Changes to a minibinder for a diatom J domain-containing protein

The target was a J domain-containing protein from Bacillariophyta.

Target sequence: MYLNPTQQQQQQQQQQNAAPPPPRNANPGSPKIQEKYRQSLRNLNAVDDDEDKQQESITALKRNMLVHWALNPPAMTSLKSIDVLISSIHTCFPPAFGVQGHAYFSKWKSIPVTDLRGAGNNMLDEKKLEKSVKKLKFFLHPDKLPRDLDAQQAFMCKMLWDVIADADEEYRSKRDQLDWIR

Starting binder: SSPSERLADALTAAVERGDLAEARRVLRLYRRWVRSYLRSTGSGVSPATFVLNDDAFYRAYRRYRRALARQ

This is the structural model for those sequences.
Amino acid sequence: MYLNPTQQQQQQQQQQNAAPPPPRNANPGSPKIQEKYRQSLRNLNAVDDDEDKQQESITALKRNMLVHWALNPPAMTSLKSIDVLISSIHTCFPPAFGVQGHAYFSKWKSIPVTDLRGAGNNMLDEKKLEKSVKKLKFFLHPDKLPRDLDAQQAFMCKMLWDVIADADEEYRSKRDQLDWIR
Amino acid sequence: SSPSERLADALTAAVERGDLAEARRVLRLYRRWVRSYLRSTGSGVSPATFVLNDDAFYRAYRRYRRALARQ
Repeated sequence: MYLNPTQQQQQQQQQQNAAPPPPRNANPGSPKIQEKYRQSLRNLNAVDDDEDKQQESITALKRNMLVHWALNPPAMTSLKSIDVLISSIHTCFPPAFGVQGHAYFSKWKSIPVTDLRGAGNNMLDEKKLEKSVKKLKFFLHPDKLPRDLDAQQAFMCKMLWDVIADADEEYRSKRDQLDWIR
Repeated sequence: SSPSERLADALTAAVERGDLAEARRVLRLYRRWVRSYLRSTGSGVSPATFVLNDDAFYRAYRRYRRALARQ
């Protein structure tokens, strides 16, 4: 049995690289999410130079978050797994990627990947994962965010929320594909 | 080699031959093995979680899913 982080990372990469949209009886995950990220960097690189300076800043921020946090290297065509994203999300909180710091983000206590695993084994603990997703969504919830965030800080929070939600849905879709093993 | 590796190889071979009936038989054998293994170890890990962490078999399973989608 594989109980180390390297095995989890390989597993995540395989899931994210695999699927064209399936027929009904071959359901390899969430095709809409997979397609959303498959071309995400290509679409950002095609953005016209005519954008104003604020939009250029947001486009650059989005690119940096995708490249350095959200997407699997080297292909950059699939999301990292939910456990990897949760355990590394603190690297995206301002100050990061040229975004100014804010005292709110210092309240986040990072969640090491070992907190997402079962005691005595190296396998993902589904209950600990669910709890951590809820904690993170509470922290990023629009009702809880400071009202004095600037445009880049607000965009970052929205993007972090969306990526975590997509990765969580992808994880659940992988679980649904394994119904046959029950 | 481990039972997981043997079953992954068997699944890959069945898929490469286009023998999806044999592929489904391998899946049933793997399920039986996983459930027996988890019971004997008392680990508390769900079968689905086990498969997601079984890299060799999960890779073979993804090949099977792709082949199924082409049908």

All structures and outcomes here were computed by a predictive model, and none was measured in an assay.

Taken as a pair, R31K/A48Q appeared to favor binding in the model. In binder helix 2, R31 had hydrogen-bonded to the backbone of the target's last residues, W180, I181 and R182. Lysine kept the bonds to W180 and R182 and still lay against I181. In helix 3, A48 had reached only target L178, whereas the longer glutamine also met R175 and R182. That wider coverage may have helped, but the binder also moved, and neither change was tested alone. This variant became the current lead.

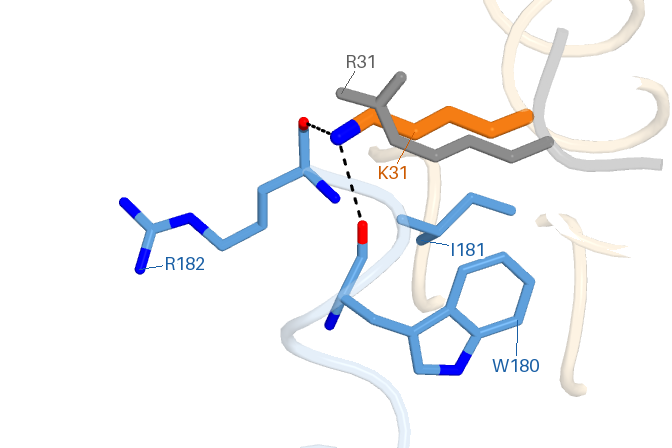
R31K beside target W180, I181 and R182, with the old side chain gray, the new one orange and target residues blue. The close-ups each come from a single predicted structure, whose polar contacts are dashed; the text follows the consensus of the predictions, so the two can differ.

As I read the prediction, N53Q was a non-event for binding. N53, in binder helix 3, had rested on target M123. With an extra methylene, glutamine also reached L124 and hydrogen-bonded to its backbone. Elsewhere, binder T49 gained a hydrogen bond to target Y171, while binder Q48 lost contact with R182 and binder Y61 lost its bond to the Q177 backbone. Gains and losses may have cancelled, and the change was not kept.

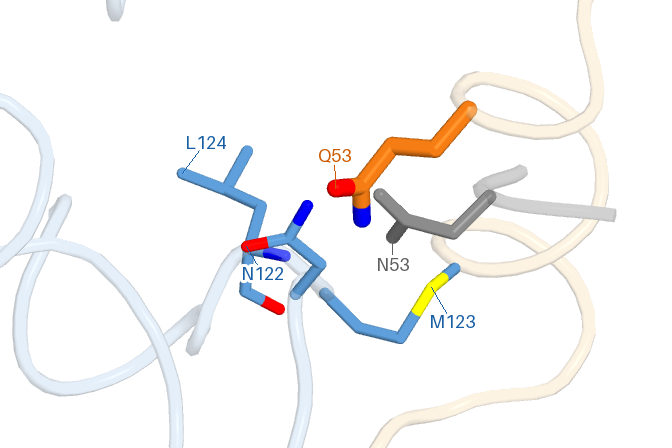
N53Q with target N122, M123 and L124.

Predicted binding with K31E worsened. Glutamate still touched target I181, but the hydrogen bonds to the W180 and R182 backbone disappeared. Lysine and arginine can donate to backbone carbonyls and a carboxylate cannot, which probably explained the loss. New bonds from binder Q48 to the backbone of target R175 and L178 did not compensate. K31 stayed.

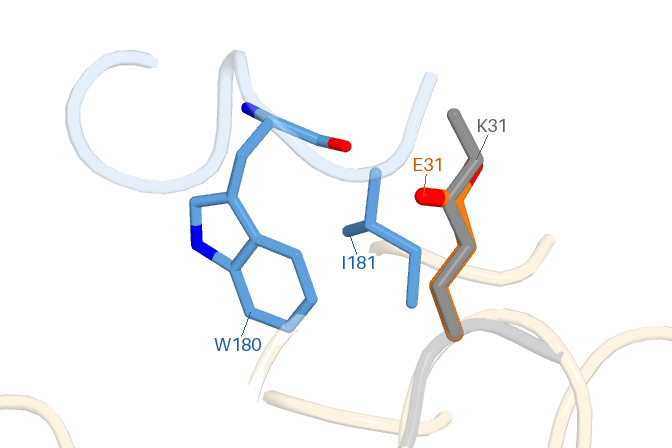
K31E with target W180 and I181, the old binder overlaid on the new pose.

The binder was next modified through Y61N, and its computed affinity fell. From helix 4, Y61 had lain against target L178 and W180 and hydrogen-bonded to both W180 and the Q177 backbone. Asparagine kept only a contact with W180. It seemed too short to replace a ring that supplied both nonpolar surface and a far-reaching hydroxyl. Contacts gained elsewhere did not rescue the variant, and Y61 was retained.

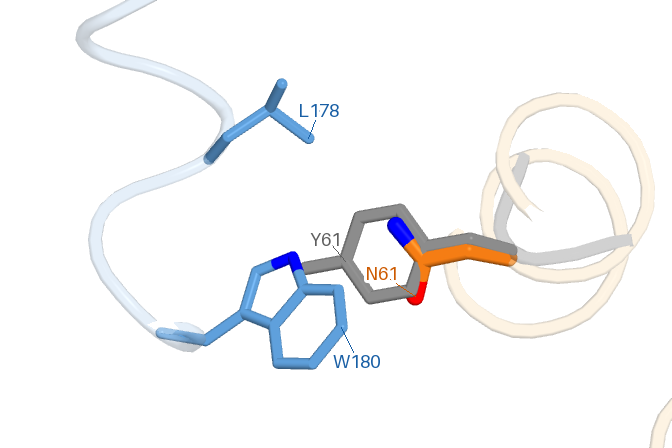
Y61N with target L178 and W180, the old binder overlaid on the new pose.

When R65Y/R66I was introduced into helix 4, predicted binding stayed about the same. Tyrosine preserved the hydrogen bond that binder R65 had made to target Q177 and added contacts with P23, N27 and P28. Binder position 66 only grazed target A26 with either side chain. The added contact with this proline-rich loop brought no evident net benefit, and the current lead was unchanged.

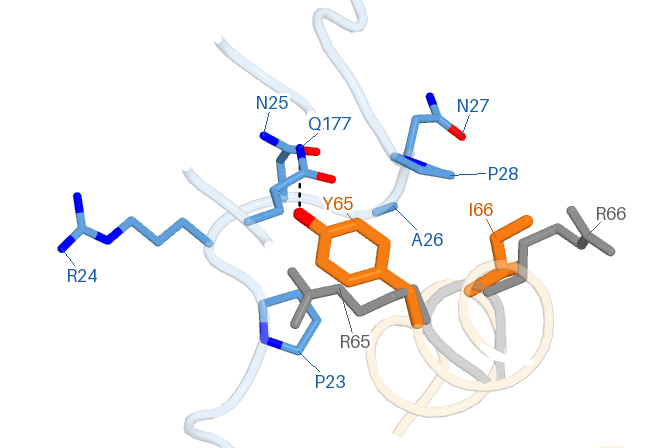
R65Y/R66I with target P23 through P28 and Q177, the old binder overlaid on the new pose.

Taken together, V45F/R65N appeared to disfavor binding in the prediction. V45, in the binder loop before helix 3, had touched target M123, and phenylalanine reached N121 as well. At binder position 65, asparagine lost the bond to target Q177 and found no stable partner. Either that loss or an awkward fit of the ring could have been responsible. Both changes were dropped.

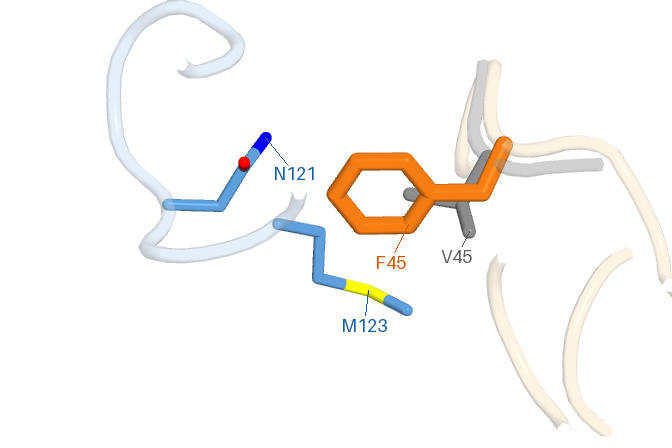
V45F with target N121 and M123, the old binder overlaid on the new pose.

To my eye, S46R/V51F/Y58E was a loss for modelled binding. In the binder loop, arginine replaced the serine's hydrogen bond to target E126 with a salt bridge. In helix 3, phenylalanine added target W180 to the valine's contacts with L178 and I181. In helix 4, glutamate gave up the tyrosine's contact with L178. The binder adopted a different pose, perhaps because of added bulk or lost nonpolar cover, so the new contacts were not simple additions. No single change could be blamed, and none was kept.

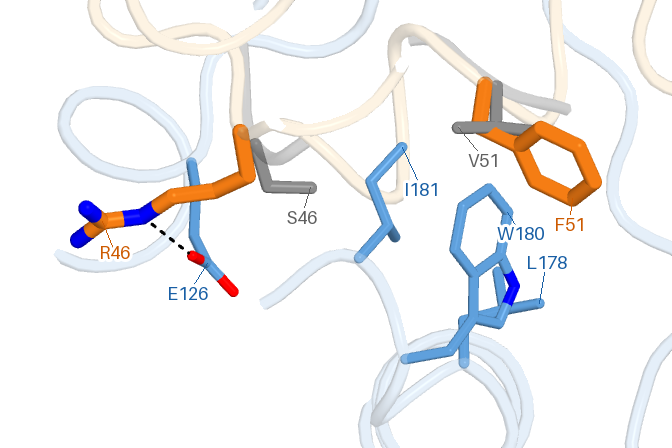
V51F and S46R with target E126, L178, W180 and I181, the old binder overlaid on the new pose.

Computed binding with Y30M/Q48V worsened. Y30, in binder helix 2, had leaned on target I181, whereas methionine merely brushed W180. Valine at binder position 48 kept the glutamine's neighbors, target R175, L178 and R182. Reduced cover of I181 was the more visible cost, although a β-branched valine also suits a helix less well. The variant was set aside.

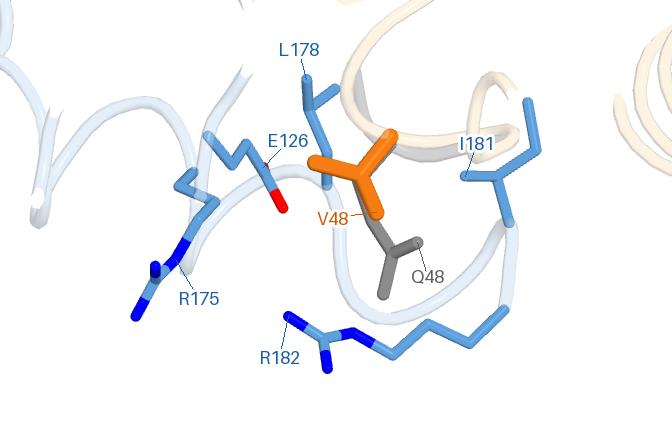
Q48V with target E126, R175, L178, I181 and R182, the old binder overlaid on the new pose.

With the binder modified through L27I/F50Y, its predicted affinity fell. Position 27, in helix 2, still met target W180, and position 50, in helix 3, still met target M123. Binder Y30 even gained contact with W180. The contacts did not explain this result, and the current lead kept L27 and F50.

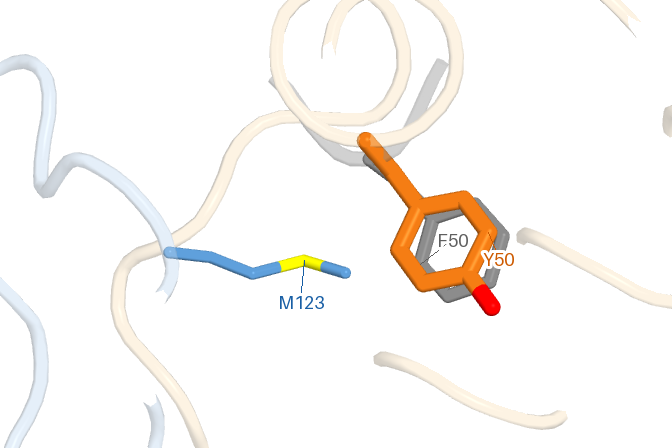
F50Y with target M123.

Once K31I/R65Y was introduced, predicted binding weakened sharply. The model could not place the binder reliably, so no new contacts could be read. Isoleucine has no side-chain donor to replace the bonds from binder K31 to the target's W180 and R182 backbone. Since R65Y had been tolerated alongside R66I, suspicion fell on K31I, although it was not tested alone. Neither change was carried forward.

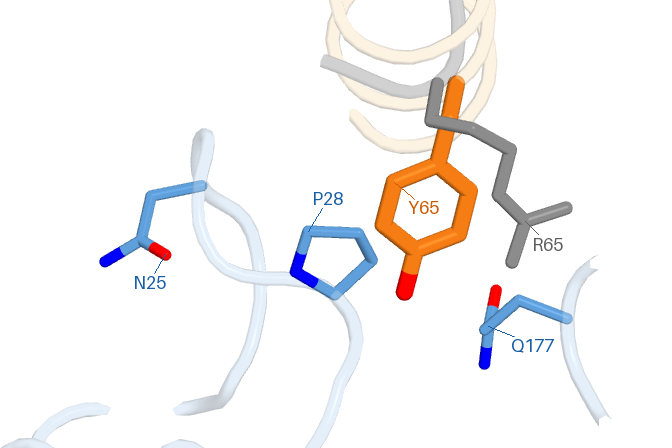
R65Y with target N25, P28 and Q177, the variant overlaid on the earlier design's pose.

Taken as a set, R24H/V45I/T49M appeared to favor binding in the model. In binder helix 3, T49 had hydrogen-bonded to target E126. Methionine gave up that bond and lay against L124, E126 and Y171. Binder I45 kept the valine's contact with target M123, and H24, in helix 2, skimmed target P20 where arginine had had no lasting partner. As the binder resettled, its N53 bonded to the target L124 backbone and its L68 met target P22. The methionine's broader packing was a plausible contributor, but it was not isolated. All three changes entered the current lead.

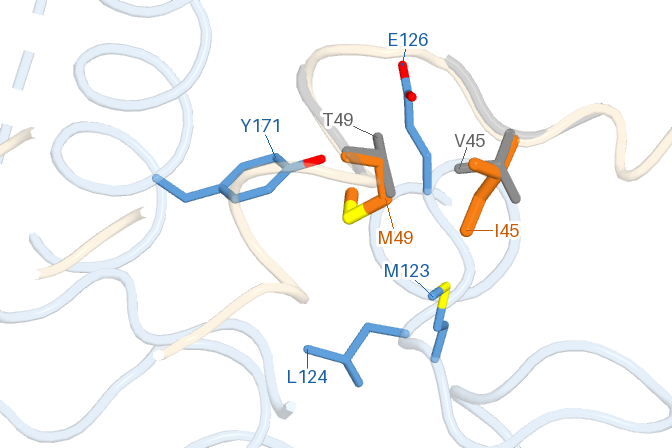
T49M and V45I with target M123, L124, E126 and Y171, the old binder overlaid on the new pose.

The way I saw it, P47I/A69V was a large loss for predicted binding. Isoleucine, at the start of binder helix 3, still touched target I181 as proline had, but binder V34 and V51 both lost hold of that residue. In helix 4, valine lost the alanine's contacts with target N25 and A26, and binder L68 left target P22. Proline may have set the helix geometry needed to surround I181, though the pair did not separate that effect from A69V. Both were discarded.

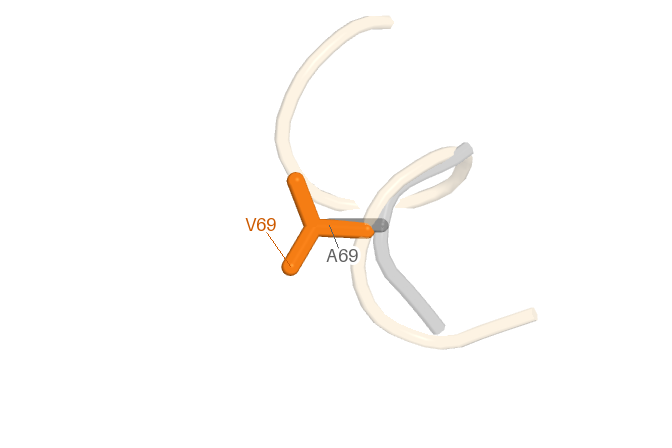
A69V with the old binder overlaid on the new pose and no target residue near enough to draw.

Modelled binding with L27A/Q48S worsened greatly. In the current lead, binder L27 had touched target P20 and W180, and binder Q48 had touched L178 and R182. The variant gave no trustworthy placement from which to read contacts. Shortening both side chains probably removed support from the target's C-terminal segment, but their shares were unknown. L27 and Q48 stayed.

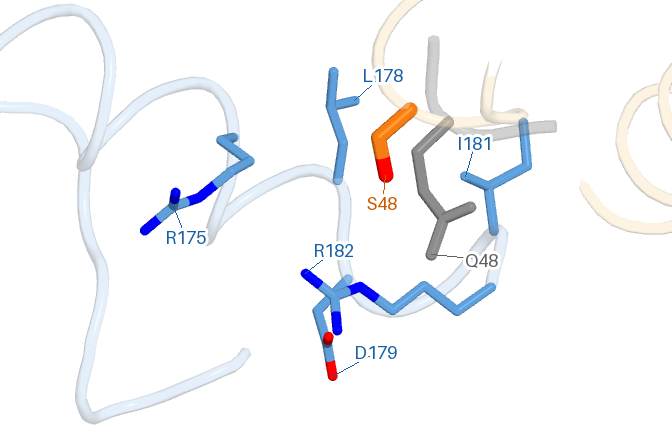
Q48S with target R175, L178, D179, I181 and R182.

The binder was again modified through N53Q, and its predicted affinity rose. In this background, binder N53 already touched target M123 and hydrogen-bonded to the L124 backbone. Glutamine kept both interactions and added packing against L124. The same change had been neutral earlier, so its value seemed to depend on its surroundings, possibly on binder M49, which now also touched L124. This variant became the current lead.

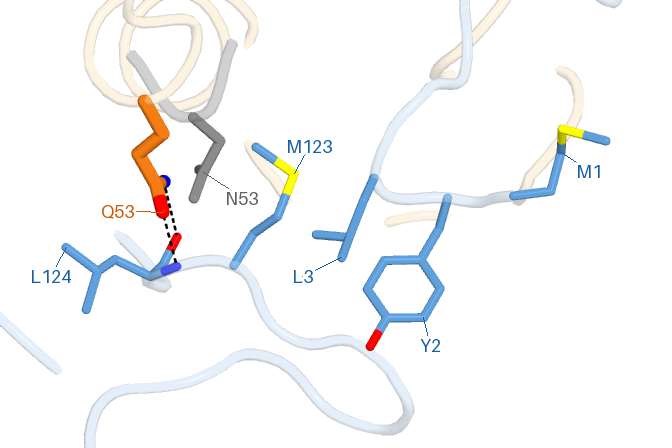
N53Q with target M1, Y2, L3, M123 and L124.

When R62Q was introduced, computed binding stayed about the same. R62, in binder helix 4, had no persistent target contact in the current lead, and glutamine only just reached target Q177. The position seemed too peripheral for the lost charge to matter. The change was not adopted.

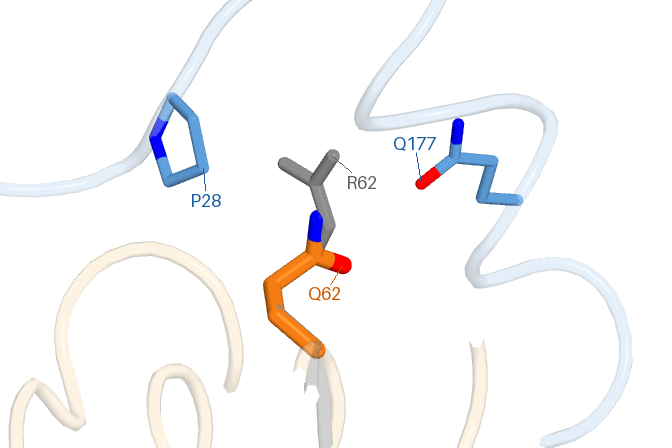
R62Q with target P28 and Q177, the old binder overlaid on the new pose.

Taken on its own, R32M appeared to be binding-neutral in the model. R32, in binder helix 2, had rested against target Q14 and Q15, and methionine held neither. Binder Q48 also lost target R175, and binder L52 lost Y171. These contacts, including those with the glutamine-rich stretch, seemed to contribute little. R32 was retained.

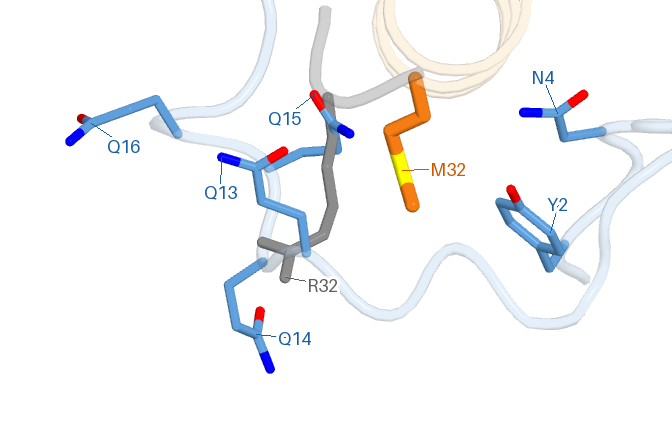
R32M with target Y2, N4 and Q13 through Q16.

The best design overall carried R24H/R31K/V45I/A48Q/T49M/N53Q. Its predicted binding was far better than that of the starting binder, and its interface was modelled with confidence.

Final binder: SSPSERLADALTAAVERGDLAEAHRVLRLYKRWVRSYLRSTGSGISPQMFVLQDDAFYRAYRRYRRALARQ

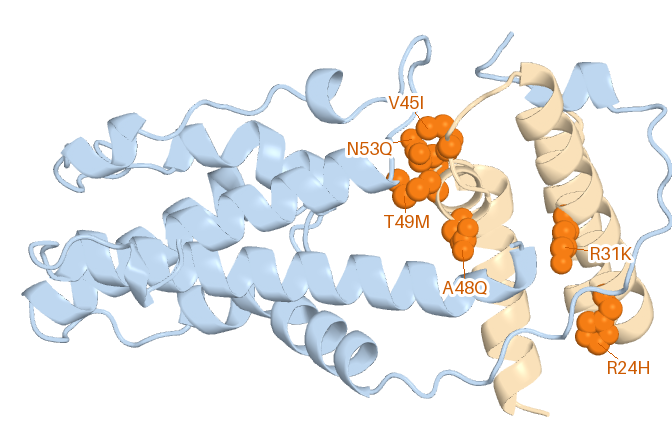
The whole final complex, with the target pale blue, the binder pale orange and side chains that differ from the start as orange spheres.

The predictions favored a binder that surrounded the target's C-terminal L178, W180 and I181 with nonpolar side chains. Binder L27 and Y61 met W180, Y30, V34, P47 and V51 gathered around I181, and V51, L52, Y58 and Y61 covered L178. The clearest single-position preferences were a long, positive hydrogen-bond donor at binder position 31, facing the target's terminal backbone, and tyrosine over asparagine at 61, giving both packing and hydrogen bonds. Glutamine at 48 spanned target R175 to R182, though its benefit was seen only in combination.

At a second patch, around target M123, L124, E126 and Y171, the favored design had nonpolar I45, M49 and F50 and a hydrogen bond from S46 to target E126. With those in place, glutamine at binder position 53 was preferred, packing against target L124 and bonding to its backbone.

The predictions argued against an acid at binder position 31 or a short polar residue at 61. On the weaker evidence of combined changes, they also discouraged isoleucine at 31, shrinking 27 and 48, replacing Y30, P47 or Y58, and putting phenylalanine at 45 or 51. The changes tried at 32 and 62 made little difference, and added contacts alone were no guarantee of better predicted binding.